# Tuning a nanobody against NADH-quinone oxidoreductase subunit I

The starting design was a 118-residue nanobody, modelled against a largely hydrophobic patch on bacterial NADH-quinone oxidoreductase subunit I, an iron-sulfur subunit of respiratory complex I. All structures and changes in binding described here were computed, not measured.

Target sequence: MAKVTINENRCKGCKLCISVCPKKIIIVQDKLNSKGFHPVGISDMEKCIGCAFCAMMCPDCVIEVEK

Starting nanobody: EVQLVESGGGLVQPGRSLTLSCAASGFDDDDNSMGWYRQAPGKQRELVAAIFYSVTVYADSVKGRFTISRDNAKNSIYLQMNSLRPEDTALYYCAAEVYTDYRLHFYWGQGTQVTVSS

The two are predicted to dock like this:
Amino acid sequence: MAKVTINENRCKGCKLCISVCPKKIIIVQDKLNSKGFHPVGISDMEKCIGCAFCAMMCPDCVIEVEK
Amino acid sequence: EVQLVESGGGLVQPGRSLTLSCAASGFDDDDNSMGWYRQAPGKQRELVAAIFYSVTVYADSVKGRFTISRDNAKNSIYLQMNSLRPEDTALYYCAAEVYTDYRLHFYWGQGTQVTVSS
Repeated sequence: MAKVTINENRCKGCKLCISVCPKKIIIVQDKLNSKGFHPVGISDMEKCIGCAFCAMMCPDCVIEVEK
Repeated sequence: EVQLVESGGGLVQPGRSLTLSCAASGFDDDDNSMGWYRQAPGKQRELVAAIFYSVTVYADSVKGRFTISRDNAKNSIYLQMNSLRPEDTALYYCAAEVYTDYRLHFYWGQGTQVTVSS
């Protein structure tokens, strides 16, 4: 099963990763991180297919994918 | 060792087409993503297209003009670029995510130049 880890404190909430997720499981969270941004998170990890498109898209390199 | 070799770049006029190829070696399973990035002078490298099995994604700026495809028998991906514009001018990189020892490793090719100019 694939696992996606997001470094929430470095995420600026740019939302680019949302546009590339084929399962549409990336969401903007309500909480604020230490820098005042709403970081992204994963709504349903079991649907993840391990493509890592989100990590490929992220300009801040805050997303890791494990399989 | 993983190697990615791009080819097919060149100088073309606006509105024309090119096909880029990327031959991969050093891994032989299908459970990895491959894609194309590009970087124009003075700009950040950007994802152009990616493919995982039959699932594809494209940058908005190339949707409808570019098509990524994959030939697993040749361990290669291709980028068909139609209706080329001067703003597509960039160094195009092949990239792969390869899973070894339960860790995902990211690899890049040397790049192939595409120049679109009249």

Residues are numbered sequentially along each chain, without an antibody numbering scheme.

The nanobody gathered around a target helix carrying F53, M56 and M57. Its Y37, L47, A50, E97 and F106 surrounded target M56, with Y37 also hydrogen bonding to that residue's backbone. In CDR2, F52 lay across target I49, G50, C51 and F53, V55 touched target P22, and V57 met target V20 and F53.

In CDR1, S33 hydrogen bonded to the backbone of target C51. At the target's C-terminal end, binder D31 and Y99 held K67, while binder L104 rested on V65.

Each candidate was compared with its parent, the best design up to that point.

## A to L at position 50, F to I at position 52

This pair was predicted to be highly unfavorable for binding. In the parent, A50 sat against target F53 and M56, and F52 covered the neighboring loop. The candidate could not be placed reliably, so its contacts are unknown. Leucine may have crowded the space alanine occupied, or isoleucine may have been a poor replacement for a flat ring.

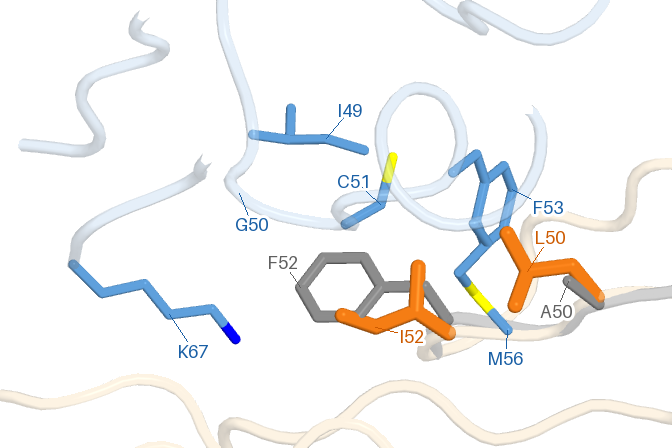
Binder A50L and F52I laid onto the parent's pose near target I49, C51, F53 and M56, with old side chains gray, new ones orange and target residues blue. Only one of the repeated predictions is pictured each time, with dashes for its possible hydrogen bonds; the text follows the consensus of the predictions, so the two can differ.

## S to M at position 33, Y to K at position 99

The computed verdict on this candidate was a severely impaired binder. Methionine could not reproduce the bond from serine's hydroxyl to the backbone of target C51, and lysine put a positive charge where tyrosine had touched target K67, itself positive. Either could have hurt, but there was no dependable structure to check.

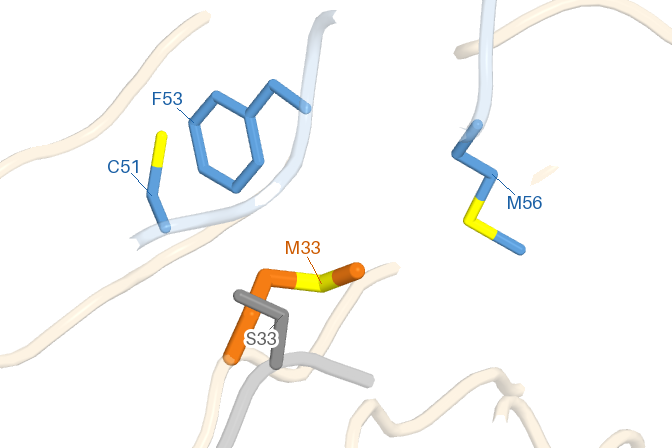
Binder S33M with target C51, F53 and M56.

## S to I at position 33, F to V at position 52

With these substitutions, predicted affinity fell far below the parent's. Isoleucine removed the hydroxyl that bonded to target C51, while valine offered much less surface than the ring that had spanned target I49 to F53. The binding geometry was uncertain, though both changes plausibly loosened the hold on the same loop.

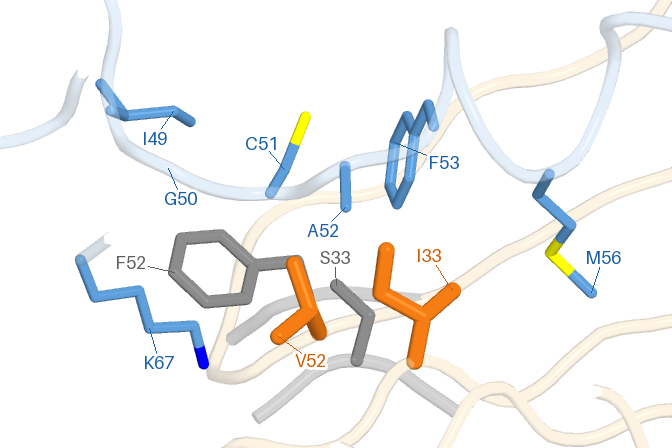
Binder S33I and F52V with target I49, G50, C51 and F53.

## D to Y at position 31, Y to E at position 99

The model expected binding to hold with this pair, and the parent was kept. Binder Y31 lost aspartate's salt bridge to target K67 but retained the backbone hydrogen bond and leaned against the lysine. Binder E99 made the same kinds of contact with K67 as tyrosine had. Meanwhile, binder E97 left target M56 and formed its own salt bridge with K67, so gains and losses may have cancelled.

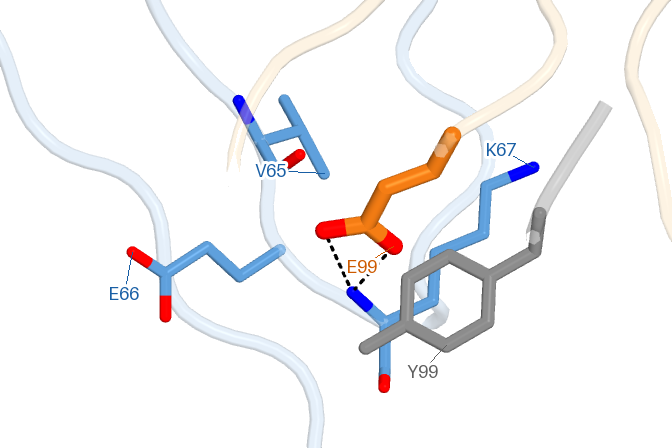
Binder Y99E with target V65, E66 and K67.

## D to Q at position 31, F to L at position 52

Per the model, these substitutions probably lowered affinity. Glutamine lacks the charge behind aspartate's salt bridge to target K67, and leucine lacks the aromatic face that had covered the target loop around C51. Without a trustworthy model of the complex, both remain only possible causes.

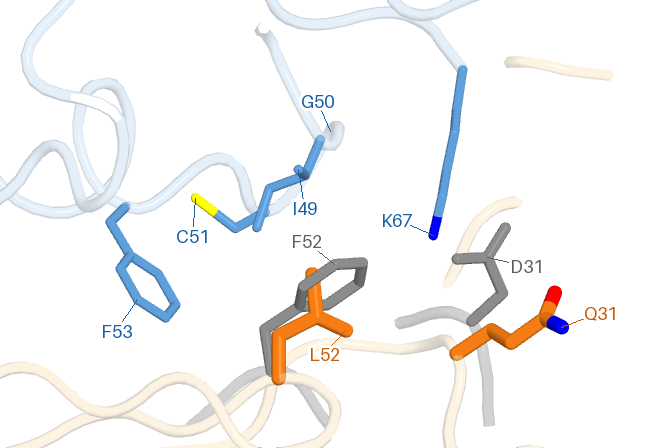
Binder D31Q and F52L with target I49, C51, F53 and K67.

## S to R at position 33, F to V at position 52

This combination appeared, in the prediction, to impair binding greatly. A long, charged arginine replaced the small serine bonded to target C51, and the ring beside it shrank to valine. No clear binding mode emerged. Arginine may be hard to accommodate so near the target's backbone, but its effect could not be separated from valine's.

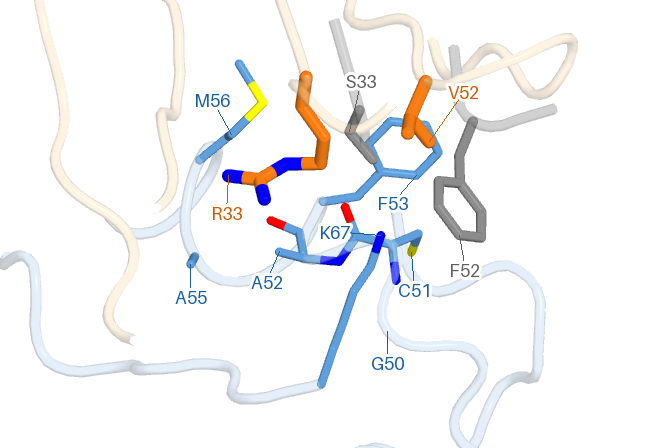
Binder S33R and F52V with target G50, C51, F53 and M56.

## V to F at position 57, E to L at position 97

These substitutions were predicted to be favorable for binding. Binder F57 kept valine's contacts with target V20 and F53 and extended to target M57. Binder L97 touched target A52 and M56 as glutamate had, but without bringing a charge to those nonpolar side chains.

Wider coverage and a better hydrophobic match may both have contributed. The two substitutions were carried forward in the new parent.

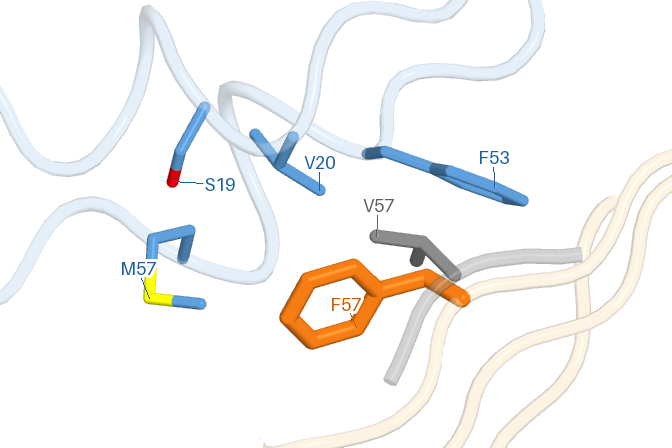
Binder V57F with target S19, V20, F53 and M57.

## S to G at position 33, F to I at position 57

This candidate was judged a much poorer binder in the calculation. Glycine had no side chain to bond with target C51, and isoleucine removed the ring that had just reached target M57. The model could not settle on a placement, so the loss of those contacts is an inference from the chemistry.

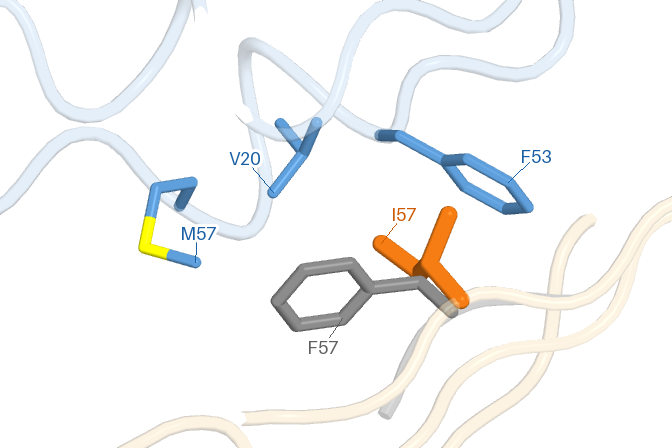
Binder F57I with target V20, F53 and M57.

## V to I at position 55, Y to G at position 102

For this pair, modelled affinity rose relative to the parent. Binder I55 stayed on target P22 and, being one carbon larger, also reached target F53. Binder position 102 bonded to target K67 backbone to backbone both before and after, so that bond did not need the tyrosine ring.

The added hydrophobic contact could explain the gain, though glycine may also have helped CDR3 settle. This candidate became the parent.

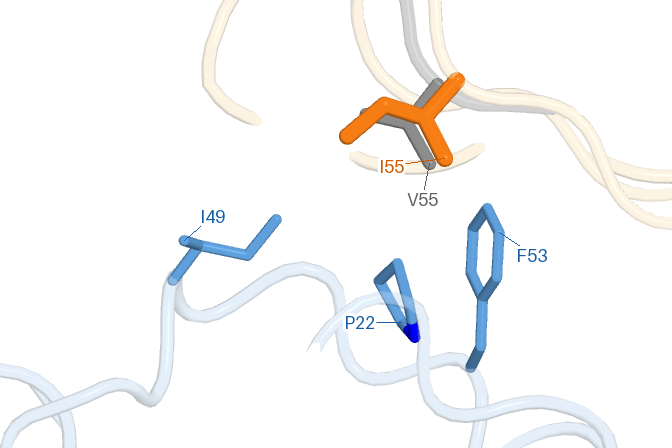
Binder V55I with target P22, I49 and F53.

## F to I at position 52, Y to E at position 99

The model expected binding to fall with these substitutions. Binder I52 still touched target C51 and F53 but no longer reached I49. In this parent, Y99 bonded to the backbone of target G50 and lay along V65, E66 and K67, whereas E99 only grazed K67. Among other shifts, binder D31 traded its salt bridge to K67 for a backbone hydrogen bond, and binder I55 lost target F53.

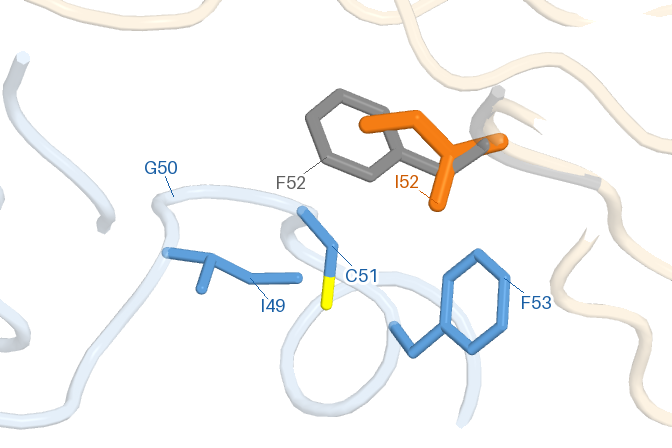
Binder F52I with target I49, G50, C51 and F53.

## S to G at position 33, F to Y at position 52

According to the model, this pair probably reduced affinity. Binder Y52 preserved the ring's contacts with target I49, C51 and F53 and added a hydrogen bond to the I49 backbone. Binder G33, however, lost serine's bond to target C51 and its contact with F53. Since the lost contacts were at position 33, glycine seems the likelier cause.

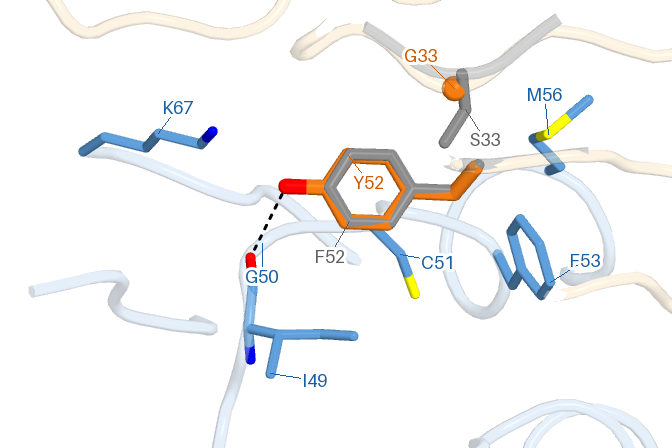
Binder S33G and F52Y with target I49, C51 and F53.

## Y to F at position 99, R to Y at position 103

These substitutions appeared to leave computed binding about where it was, and neither was kept. Binder F99 still lay along target V65, E66 and K67 but lost the hydrogen bond to G50. Binder Y103 replaced a salt bridge to target E66 with simple packing, and binder D31 gained a backbone bond to K67. The two lost polar interactions were apparently either modest or compensated.

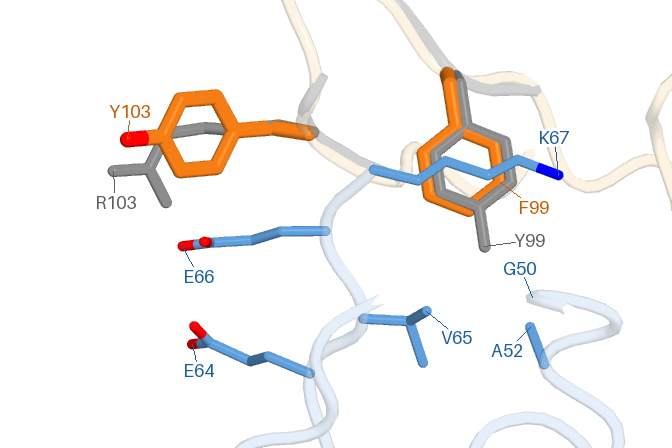
Binder Y99F and R103Y with target G50, V65, E66 and K67.

## F to Y at positions 57 and 106

Adding these two hydroxyls was predicted to be neutral for binding, so the parent stayed. Binder Y57 covered target V20, F53 and M57 just as phenylalanine had. Binder Y106 exchanged packing against target A55 and M56 for a hydrogen bond to the A55 backbone, while binder L97 slipped off target A52. The new bond may have roughly paid for the lost packing.

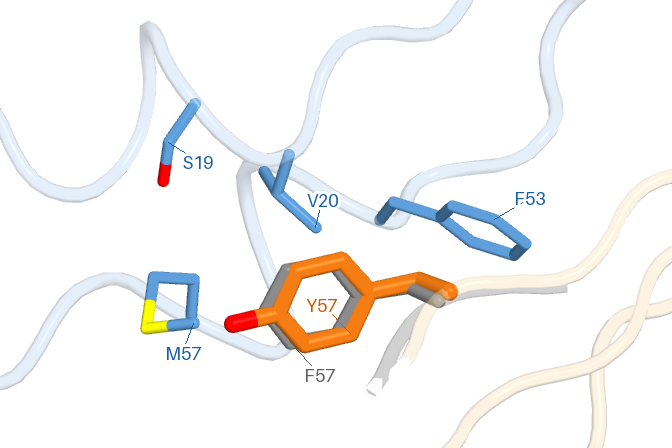
Binder F57Y with target S19, V20, F53 and M57.

## F to I at position 52, I to T at position 55

The predicted verdict here was a greatly weakened binder. In the parent, both positions touched target F53, with F52 also covering target I49 and C51, and I55 covering target P22. The candidate's position on the target was unresolved. Removing a ring and making its neighbor smaller and more polar may have eroded CDR2's hydrophobic surface.

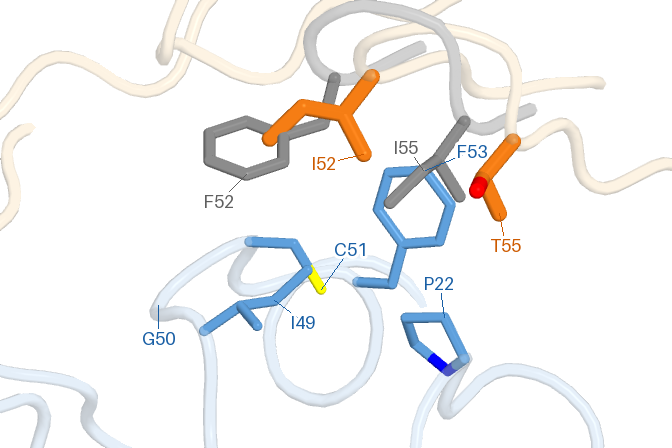
Binder F52I and I55T with target P22, I49, C51 and F53.

## F to I at position 52, F to L at position 57

With both rings replaced, computed affinity dropped steeply. Binder I52 lost target I49 and binder L57 lost target M57, although both still touched F53. Binder L97 also lost target A52. The new side chains were still hydrophobic, which suggests that reach and shape matter on this surface too.

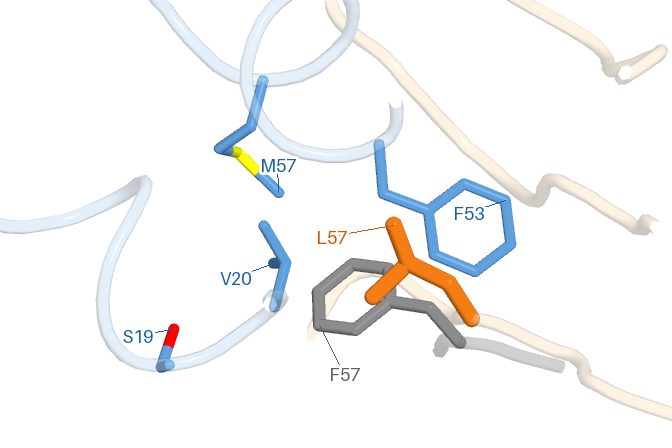
Binder F57L with target S19, V20, F53 and M57.

## S to T at position 33, R to G at position 103

The model expected weaker binding from this pair. Binder T33 kept serine's hydrogen bond to target C51 and its contact with F53. Binder G103 gave up the salt bridge to target E66, and elsewhere in CDR3, G102 lost its bond to target K67 while L97 and L104 left target A52. Consecutive glycines may have made the loop too flexible, though a cost from threonine cannot be excluded.

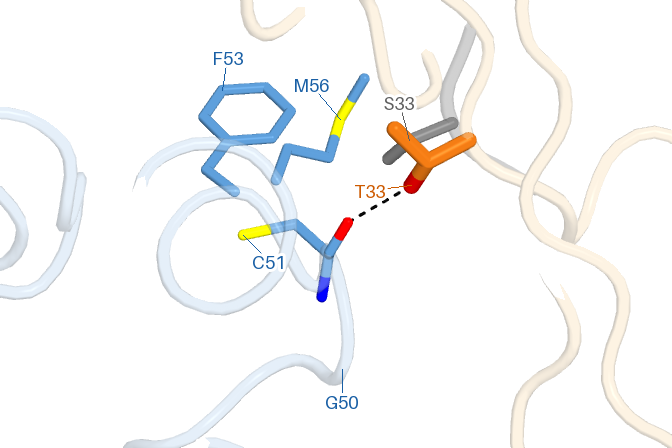
Binder S33T with target G50, C51, F53 and M56.

## D to E at position 31, G to W at position 102

By the model's estimate, these substitutions probably cost affinity. Binder E31 preserved the salt bridge to target K67. Binder W102 lay against that lysine but lost glycine's backbone bond to it. Binder F52 picked up target G50, and binder L97 lost target A52. Bulky tryptophan may have shifted CDR3, although the longer acid at position 31 could also have contributed.

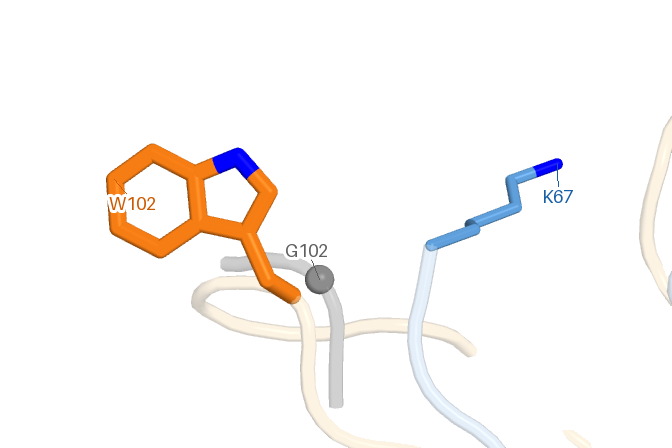
Binder G102W with target K67.

## I to A at position 51, F to L at position 52

This pair appeared to weaken modelled binding. Binder L52 kept target C51 and F53 but fell short of I49, and binder D31 lost its salt bridge to target K67. Binder position 51 hardly met the target with either side chain, so any cost from alanine was probably indirect, perhaps through poorer support for CDR2.

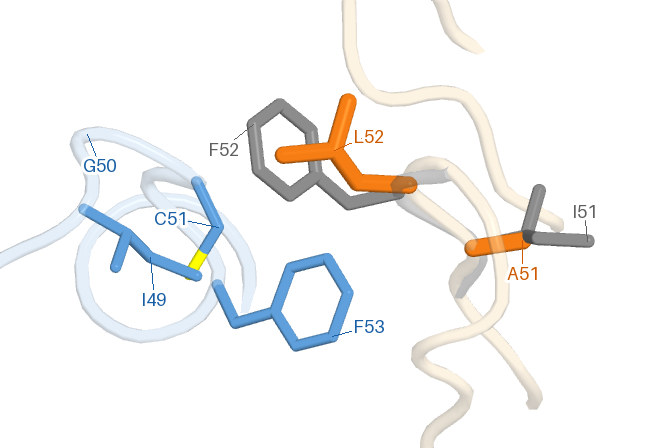
Binder I51A and F52L with target I49, G50, C51 and F53.

## F to Y at position 52, Y to E at position 99

Together, these substitutions were predicted to favor binding, and both were kept. Binder Y52 retained the contacts with target I49, C51 and F53 and added hydrogen bonds to the I49 backbone and to K67. Binder E99 gave up tyrosine's bond to target G50 and most of its contact with the C-terminal end. Binder D31 gained a backbone bond to target K67, and binder L104 shifted from target A52 to K67.

The earlier candidate with I52 and E99 came from the same parent and differed only at position 52. That comparison isolates a predicted advantage for tyrosine over isoleucine, but does not show whether E99 helped.

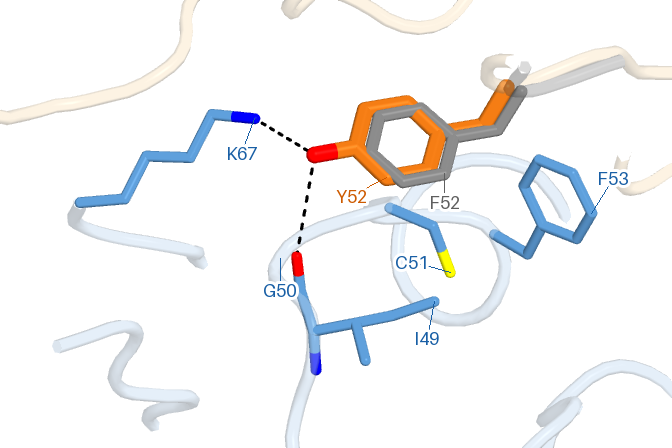
Binder F52Y with target I49, C51, F53 and K67.

## The resulting design

The best design combined six substitutions: F to Y at 52, V to I at 55, V to F at 57, E to L at 97, Y to E at 99 and Y to G at 102. It was predicted to bind far better than the starting nanobody, and its interface was modelled with confidence.

Final nanobody: EVQLVESGGGLVQPGRSLTLSCAASGFDDDDNSMGWYRQAPGKQRELVAAIYYSITFYADSVKGRFTISRDNAKNSIYLQMNSLRPEDTALYYCAALVETDGRLHFYWGQGTQVTVSS

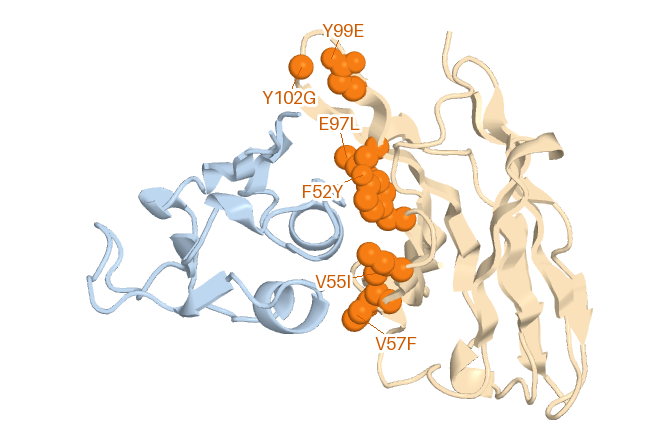
The whole final complex, with the target pale blue, the binder pale orange and side chains that differ from the start as orange spheres.

## What this target wants from a binder

The predictions favor broad hydrophobic coverage of target F53, M56 and their neighbors. On the binder, that means an aromatic ring at 57 to reach target M57, isoleucine at 55 to span target P22 and F53, and leucine at 97 against target A52 and M56. Binder Y37, L47, A50 and F106 complete the surface around M56. Because substitutions came in pairs, most individual preferences are inferences.

At the target loop from I49 to C51, the predictions favor a ring at binder position 52, ideally tyrosine with its extra hydrogen bonds, and serine at 33 to bond to the backbone. Every candidate with isoleucine, leucine or valine at 52 was predicted to bind more weakly, as was every candidate that replaced S33.

Around the target's C-terminal end, the favored design has aspartate at binder position 31 to pair with target K67, and backbone bonds from binder G102 and L104 to target K67 and V65. Side chains here seem more negotiable, since binder positions 31, 99 and 103 each changed in some pairing without a predicted loss. The changes to avoid are removing the CDR2 rings, replacing S33, and reshaping CDR3 so that its backbone lets go of target K67.